A binding site built mostly from β-strands and their connecting loops poses a mixed chemical problem. Here, aromatic and aliphatic side chains lay among lysines, arginines and acids, so a partner had to cover nonpolar surface without stranding polar groups. The target was a DUF4468 domain-containing protein from Alphaproteobacteria, and the binder was a 66-residue helical minibinder.

Target sequence: MFIFSANAEDNKEYIVTGSDITETKTFELENKSKFSSFTVNGSWTDNFGNYGFNKCMGIINKNLKNVELYFMCEREDKNGFKIWSINKRKSGIQNSGVGSFEIVDATIPKKELFIGKKCTYAVKYLKETNFYKSKCKISEELSKVFEKMALVK

Starting design: MAFDVYDPDATPEERRLRERAFEVYIQIEGGYEELADALAAAGVEELREMLELLERFLAELRRRRQ

Folding the sequences together gives this model.
């Protein structure tokens, strides 16, 4: 008997698509390493019919072989509900294209079902514009929360 | 939301590899956090090898569904 099968509760998908515009400020050091700060603003939709805006801020520390990235994002839906997430990453190149993030807080109903969840993302670039998709595995109970949120006017 | 930031210094190969990573990601059902993290951490050589294996695997799955 293994606990994994007993947790079929996370058998639904929460999918978000969106696009963002990024603004970056960078120091380049004599040794060619770079330190950057950035801000992001964008819009998103999900697979339940919700939509809204998001904003992010963070830093990138890059040397010849390593990139360390740390940032937080806030998503706000059409009704004012908010979700906060964080990404910390160490990688060999700056444009990872695929990765993960963690939900750290929210104002949605039954937020305890979402906080602590790790989700994945993929992103494509057109210059400073990002086009992305993210996926979280969620419980049926949480999926009903997102369904109800989409119906509220 | 952008959990990644455009790199104007990326080589054409790096950009192409990351576009391939995106295409692999959208074909995988569910979220595979460990796989996503491994792809994110990979350098160019490792990423190339991983994507070749994943793309071959996905092509085989597609053939089985026919």
């Amino acid at each position: 008997m293994f606990i994994f099968s007993a947790n079929a509760e996370d058998n639904k998908e929460y999918i978000v698509t969106g696009s963002d515009i990024t603004e970056t400020k960078t120091f380049e050091l004599e040794n060619k390493s770079k330190f950057s700060s950035f801000t992001v603003n964008g819009s998103w939709t999900d697979n339940f019919g919700n939509y809204g805006f998001n904003k992010c801020m963070g830093i990138i520390n890059k040397n010849l072989k390593n990139v360390e990235l740390y940032f937080m994002c806030e998503r706000e839906d059409k009704n004012g509900f908010k979700i906060w997430s964080i990404n910390k990453r160490k990688s060999g190149i700056q444009n990872s294209g695929v990765g993960s993030f963690e939900i750290v807080d929210a104002t949605i109903p039954k937020k305890e079902l979402f906080i602590g969840k790790k989700c994945t993302y993929a992103v494509k670039y057109l210059k400073e514009t990002n086009f992305y998709k993210s996926k979280c595995k969620i419980s049926e109970e949480l999926s009903k929360v997102f369904e109800k949120m989409a119906l509220v006017k | 939301m952008a959990f990644d930031v455009y790199d104007p210094d990326a080589t054409p190969e790096e950009r192409r590899l990351r576009e391939r990573a995106f295409e692999v990601y959208i074909q995988i059902e569910g979220g595979y956090e460990e796989l996503a993290d491994a792809l994110a951490a990979a350098g160019v050589e490792e990423l190339r090898e991983m994507l070749e294996l994943l793309e071959r695997f996905l092509a085989e799955l597609r053939r089985r569904r026919q």

Every structure and binding outcome here was computed rather than measured. Each step mutated the current lead, meaning the best design up to that point, and was compared with it.

Step 1 was F3S+R18G, and in a word the prediction was better. In the binder's N-terminal loop, F3 had packed against a largely nonpolar patch including target F71, F101 and Y121. The small, polar S3 instead hydrogen bonded to target D20 and N130, while binder M1 shifted onto target I83 and F101. In the first helix, R18 had hydrogen bonded to the backbone of target N95 and S96, whereas G18 only grazed that loop. Giving up an aromatic side chain may have let the N-terminus settle differently, although this step could not divide the credit. Both mutations were carried forward.

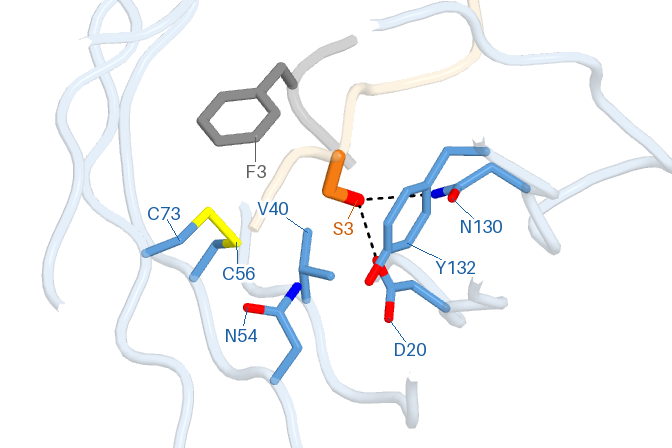
F3S with target D20, N130 and Y132, showing the old side chain in gray, the new one in orange and target residues in blue. The close-ups each come from a single predicted structure, whose polar contacts are dashed; the text follows the consensus of the predictions, so the two can differ.

Step 2 made A2L, and the modelled complex seemed more loosely bound. Near the binder's N-terminus, A2 had nestled against target F101, Y121 and Y132. Leucine lost these partners and met target F71 instead. The aromatic cluster probably had room for a methyl group but not a larger, branched side chain.

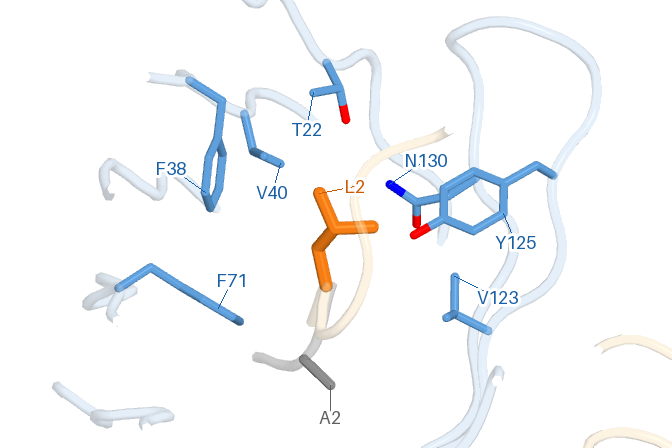
A2L with target F38, F71 and V123, the old binder overlaid on the new pose.

Step 3 tried A21Q+F22W, which was predicted to bind far less favorably than the current lead. In the first helix, A21 had lightly brushed target S96 and V98, and F22 had lain across target A122, V123 and K124. The variant could not be placed reliably on the target. Enlarging both neighbors may have crowded the interface, but neither could be blamed individually.

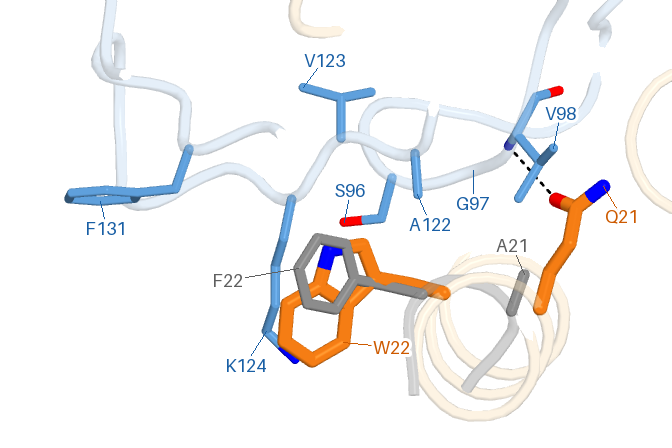
A21Q+F22W with target S96, V98, A122, V123 and K124.

For Y6I+G31E, in step 4, the calculation gave much weaker binding. Y6, in the N-terminal loop, had rested against target Y125, K127 and E128. G31, between the first two helices, had been only in glancing contact with target E13, T120, K135 and K137. No trustworthy binding arrangement emerged, so the loss of the aromatic ring was only one possible cause.

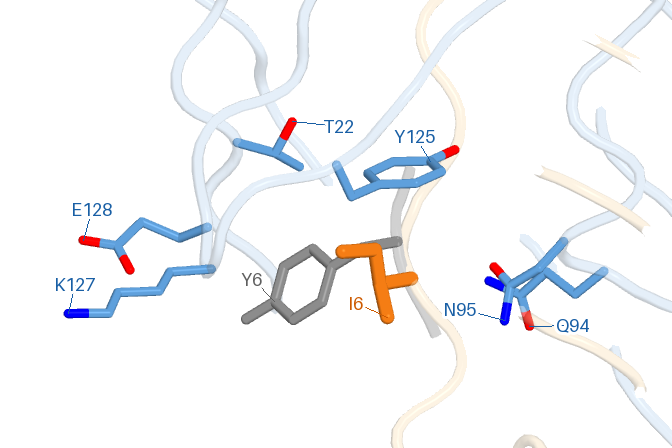
Y6I with target Q94, Y125, K127 and E128.

Following G31D, in step 5, the binder was predicted to bind more strongly. The aspartate made no persistent target contact. Binder G30 lost its backbone hydrogen bond to target E13, and binder A40 came to rest on target V98. Attraction toward target K135 and K137 was plausible, but the contacts did not explain the gain. G31D joined the current lead.

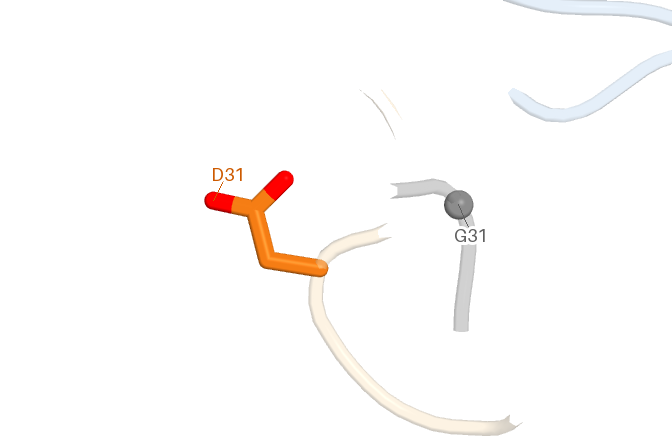
G31D with the old binder overlaid on the new pose and no target residue near enough to draw.

Step 6, G18R, brought a predicted loss of affinity. Where glycine had scarcely touched the target, the restored arginine leaned on target N95, G97 and Y125, and binder A40 left target V98. Because only one residue changed, this suggested that R18G had contributed in step 1, perhaps by letting the first helix sit closer to the target's loop.

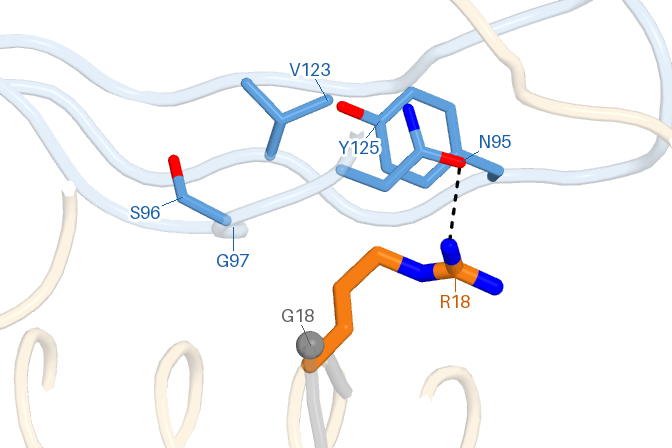
G18R with target N95, S96, G97 and Y125.

Step 7 was Y25W+E29D, and the prediction could be summed up as much better. In the first helix, Y25 had covered target V98, T120, Y121, A122 and K135. The broader tryptophan ring kept those partners and a hydrogen bond to target T120, while also reaching target K133 and S134. In the following loop, E29 had lacked a stable partner. D29 formed a salt bridge and a backbone hydrogen bond with target K135, despite lying near the like charge of target E13. Binder D31 now paired with target K135 too. Wider ring packing and better charge pairing could each have helped, and both mutations were kept.

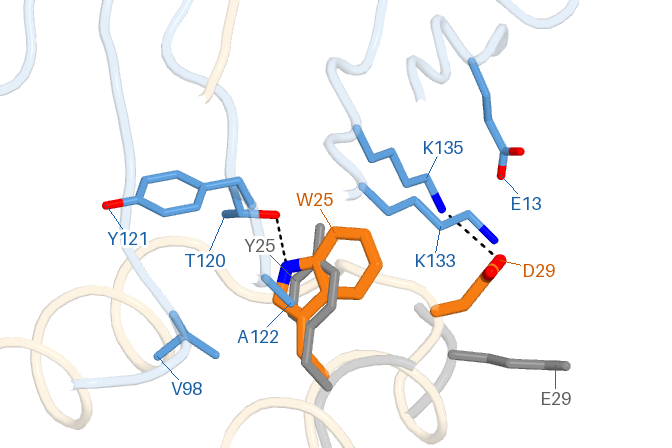
Y25W+E29D with target E13, V98, T120, K133 and K135.

With M1F+A2L, in step 8, the modelled complex seemed far more loosely bound. Binder M1 had occupied a pocket lined by target Y14, R75, I83, F101, I103 and F114. Phenylalanine retained that lining and added target V16, but L2 lost alanine's contacts with target F101 and Y132. This echoed step 2, although the rigid ring at position 1 may also have carried a cost.

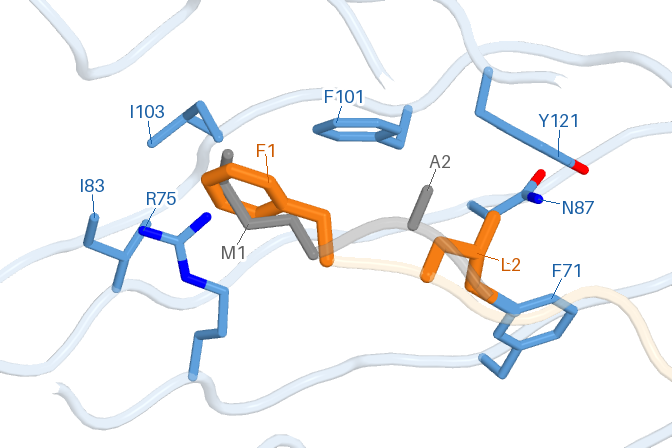
M1F+A2L with target R75, I83, F101, I103 and Y121.

In step 9, the V5Y+D29E variant bound far less favorably than the current lead in the models. Like valine, Y5 packed on target T22, F38 and I60, but its backbone hydrogen bond moved from target Q94 to N95. E29, longer than aspartate by one methylene, lost the salt bridge to target K135. Either a displaced N-terminal loop or the broken charge pair could have been responsible.

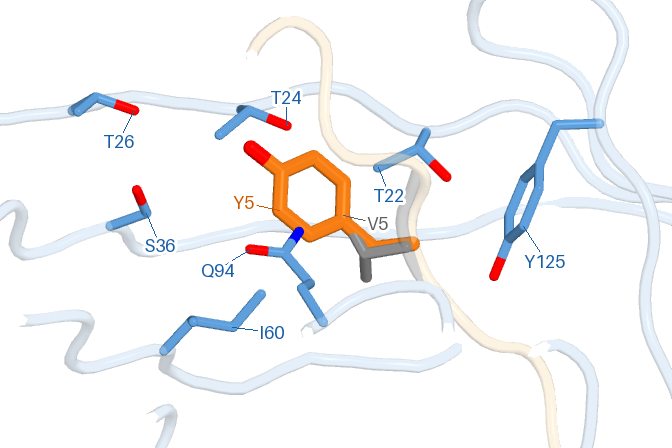
V5Y with target T22, I60 and Q94.

Much weaker binding was computed for G18Y in step 10. Tyrosine pressed against target N95, S96 and Y125, where glycine had left space. Meanwhile binder M1 lost target Y14 and F114, and binder V5 lost target T22. As with arginine, contacts gained at position 18 seemed to come at the expense of the fit elsewhere.

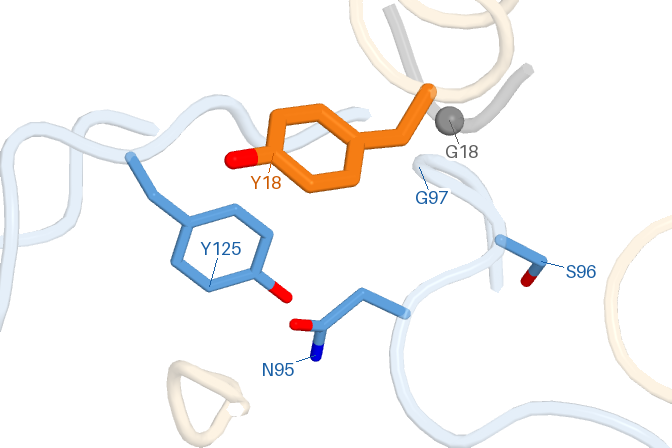
G18Y with target N95, S96, G97 and Y125.

After D4N, in step 11, the binder was expected to bind more weakly. In the N-terminal loop, D4 had formed a salt bridge with target R89, hydrogen bonded to target Y121 and packed against target Y121 and V123. Asparagine, similar in size but neutral, kept only the backbone hydrogen bond to target N130. The charge therefore appeared to be part of what held this residue in place.

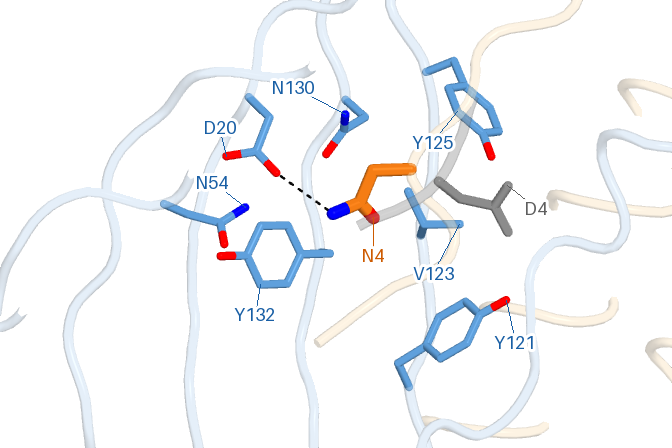
D4N with target Y121, V123, Y125 and N130.

Step 12, G30W+E33V, led to a drop in predicted affinity. W30 preserved glycine's backbone hydrogen bond to target T120, but its ring found no packing partner on the target. In the second helix, V33 touched target K118 and T120 as glutamate had, and added target C119. Binder D31 lost its salt bridge to target K135. Replacing a flexible glycine may have reshaped the loop, and removing an acid beside a lysine may also have mattered.

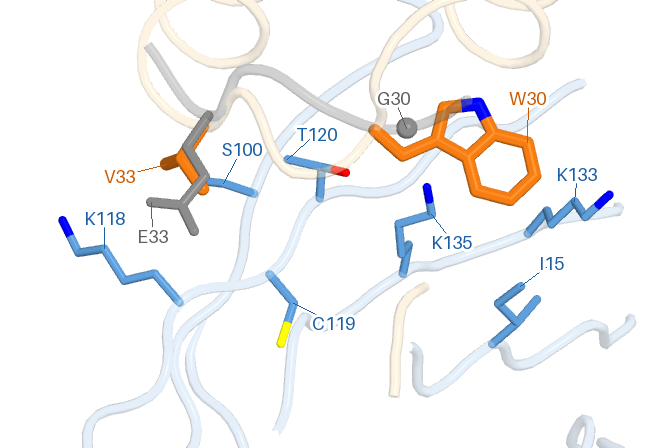
G30W+E33V with target K118, C119, T120 and K135.

Step 13 was V5Q+Y6H, and the one-word prediction was worse. Both N-terminal loop residues kept their partners, with Q5 adding a hydrogen bond to target T24 and H6 adding one to the backbone of target K127. However, binder A2 lost target Y132, and binder D4 lost its backbone bond to target N130. Polar groups pay to shed water, so the new bonds may not have repaid placing glutamine against target F38 and I60.

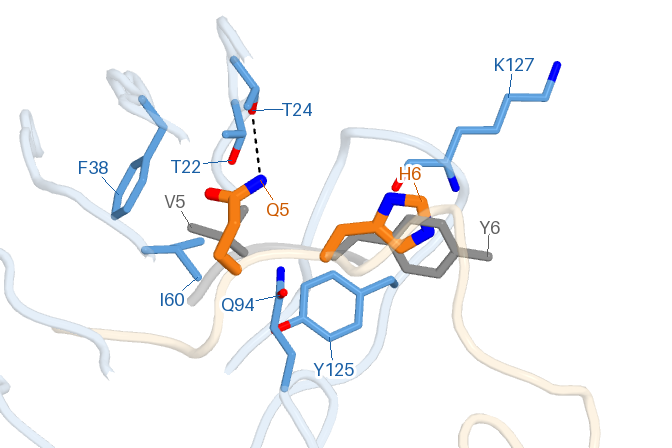
V5Q+Y6H with target T24, F38, I60, Y125 and K127.

With D7M+A36D, in step 14, the complex looked much more loosely bound in the prediction. Methionine traded the salt bridge between binder D7 and target K62 for nonpolar contacts with target I60, V67 and L69. Binder V5 and Y6 also lost their backbone hydrogen bonds to target Q94. In the second helix, D36 hydrogen bonded to target T120, which alanine had simply touched, but put a charge against nonpolar target V98. Either change could have been costly.

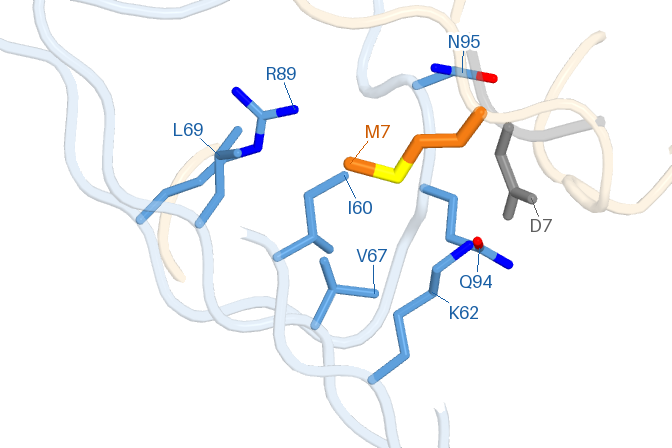
D7M with target I60, K62, V67, L69 and Q94.

In step 15, F22Q was modelled to bind less favorably than the current lead. Glutamine still touched target A122 and K124 but lost target V123, and binder M1 slipped from target Y14 and F114. A flat phenyl ring probably covered this stretch of strand better than a flexible, polar side chain.

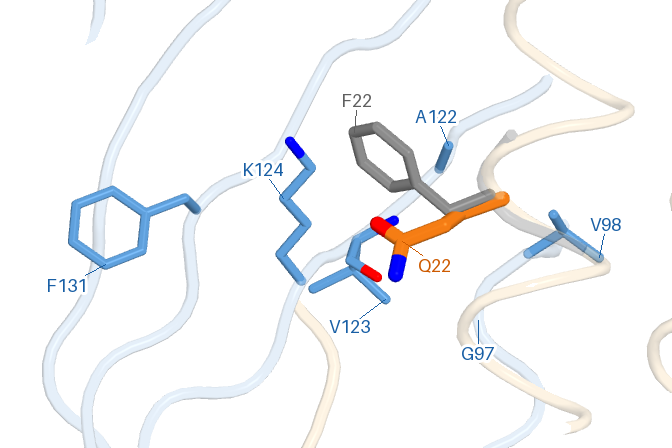
F22Q with target A122, V123 and K124.

For A2L+A40G, in step 16, the computed result was far weaker binding. L2 made no lasting contact in place of alanine's aromatic cluster. In the second helix, A40 had packed on target V98 and formed a backbone hydrogen bond to target S91, while G40 merely skimmed target K90. Leucine again seemed a poor fit, though glycine's missing methyl group and low helix propensity may have added to the loss.

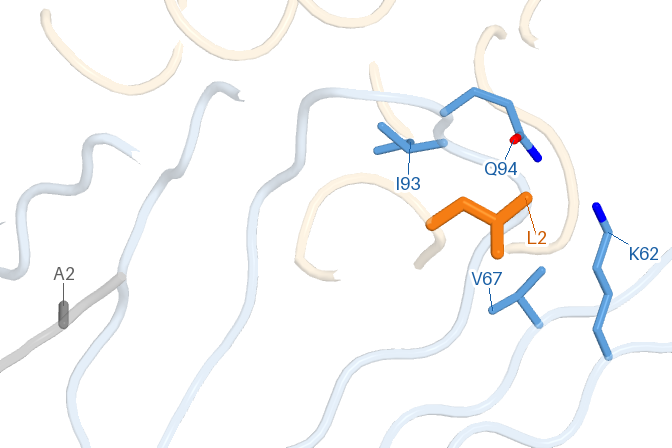
A2L with target K62, V67, I93 and Q94, the old binder overlaid on the new pose.

Following D4E, in step 17, the predicted binding was weaker. Glutamate kept the salt bridge to target R89 and even gained a hydrogen bond to target Y125. Yet binder M1 lost target Y14 and F114, and binder Y6 lost its backbone bond to target Q94. Read alongside D4N, this suggested that position 4 needed both the charge and the short reach of aspartate.

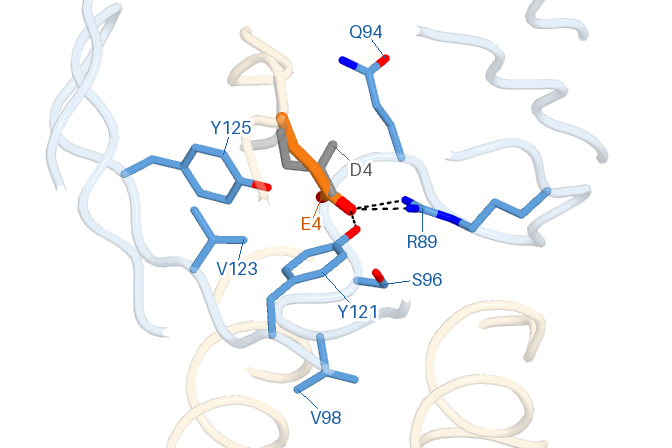
D4E with target R89, Y121, V123 and Y125.

In step 18, F22L+E33M lowered the predicted affinity. L22 retained phenylalanine's partners, target A122, V123 and K124, while M33 retained target K118 and T120 and added C119. Binder D31 came near the like charge of target E13. That repulsion, the missing ring or the missing acid might have mattered, but the contacts offered no clear explanation.

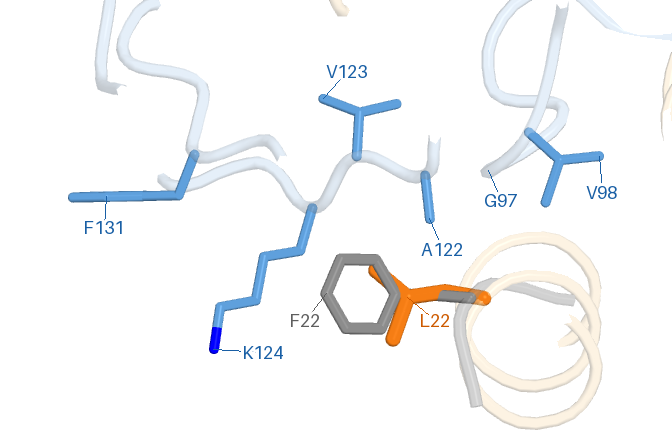
F22L with target A122, V123 and K124.

Step 19 was D7Y+G18A, and in short the prediction was much worse. Y7 packed against target I60, V67, Q94 and N95 but gave up aspartate's salt bridge to target K62. A18 pressed on target S96, which glycine had only grazed, and binder M1 and A2 lost some of their aromatic partners. Both changes resembled earlier unfavorable ones, and their shares could not be separated.

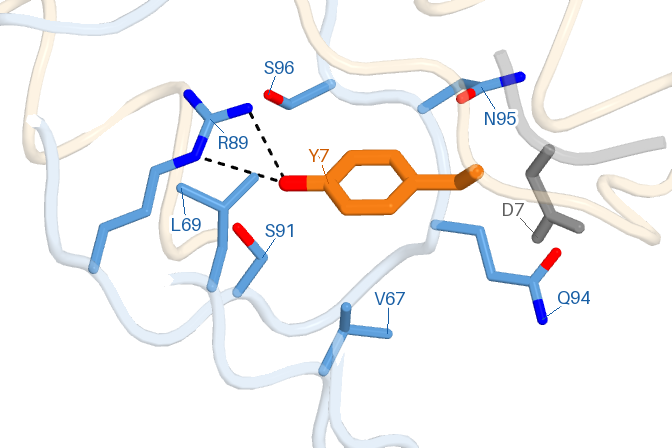
D7Y with target V67, Q94 and N95.

The best design overall was the one from step 7, carrying F3S+R18G+Y25W+E29D+G31D. It had a confidently modelled interface and was predicted to bind far better than the starting design.

Final design: MASDVYDPDATPEERRLGERAFEVWIQIDGDYEELADALAAAGVEELREMLELLERFLAELRRRRQ

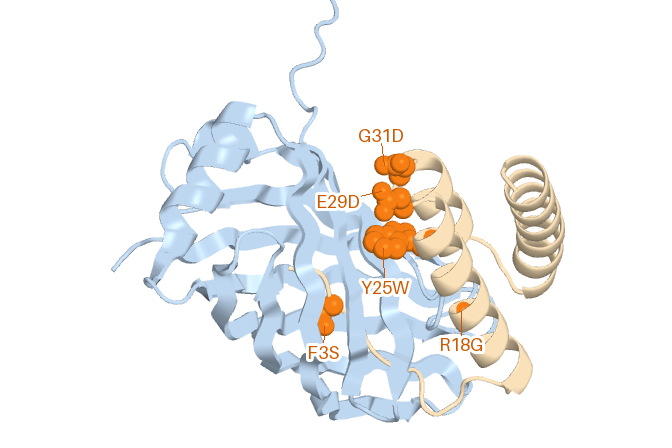
The whole final complex, with the target in pale blue, the binder in pale orange and side chains that differ from the start as orange spheres.

For this target, the predictions favored a closely fitted N-terminal loop. Binder M1 filled the hydrophobic pocket around target I83, F101 and F114, and it lost part of that lining in many of the less favored variants. A small A2 sat among target aromatics, a polar S3 bonded to target D20 and N130, V5 covered target F38 and I60, and Y6 lay against target Y125. Aspartates at positions 4 and 7 paired with target R89 and K62.

Along the first helix, the predictions favored glycine at 18, phenylalanine at 22 and tryptophan at 25, with the rings spread over the strand from target T120 to K124. Beyond it, they favored aspartates at 29 and 31 facing target K135 and K137, while binder E33 and D37 lay by target K118. The evidence was firmest at positions 2, 4, 18, 22 and 31, which were mutated alone. The changes to avoid, by these predictions, were added bulk at 2 or 18, a neutral or longer side chain at 4, and probably the exchange of a salt bridge for nonpolar contact at 7. New local contacts often accompanied weaker predicted binding, so each mutation had to be judged by the fit of the whole interface.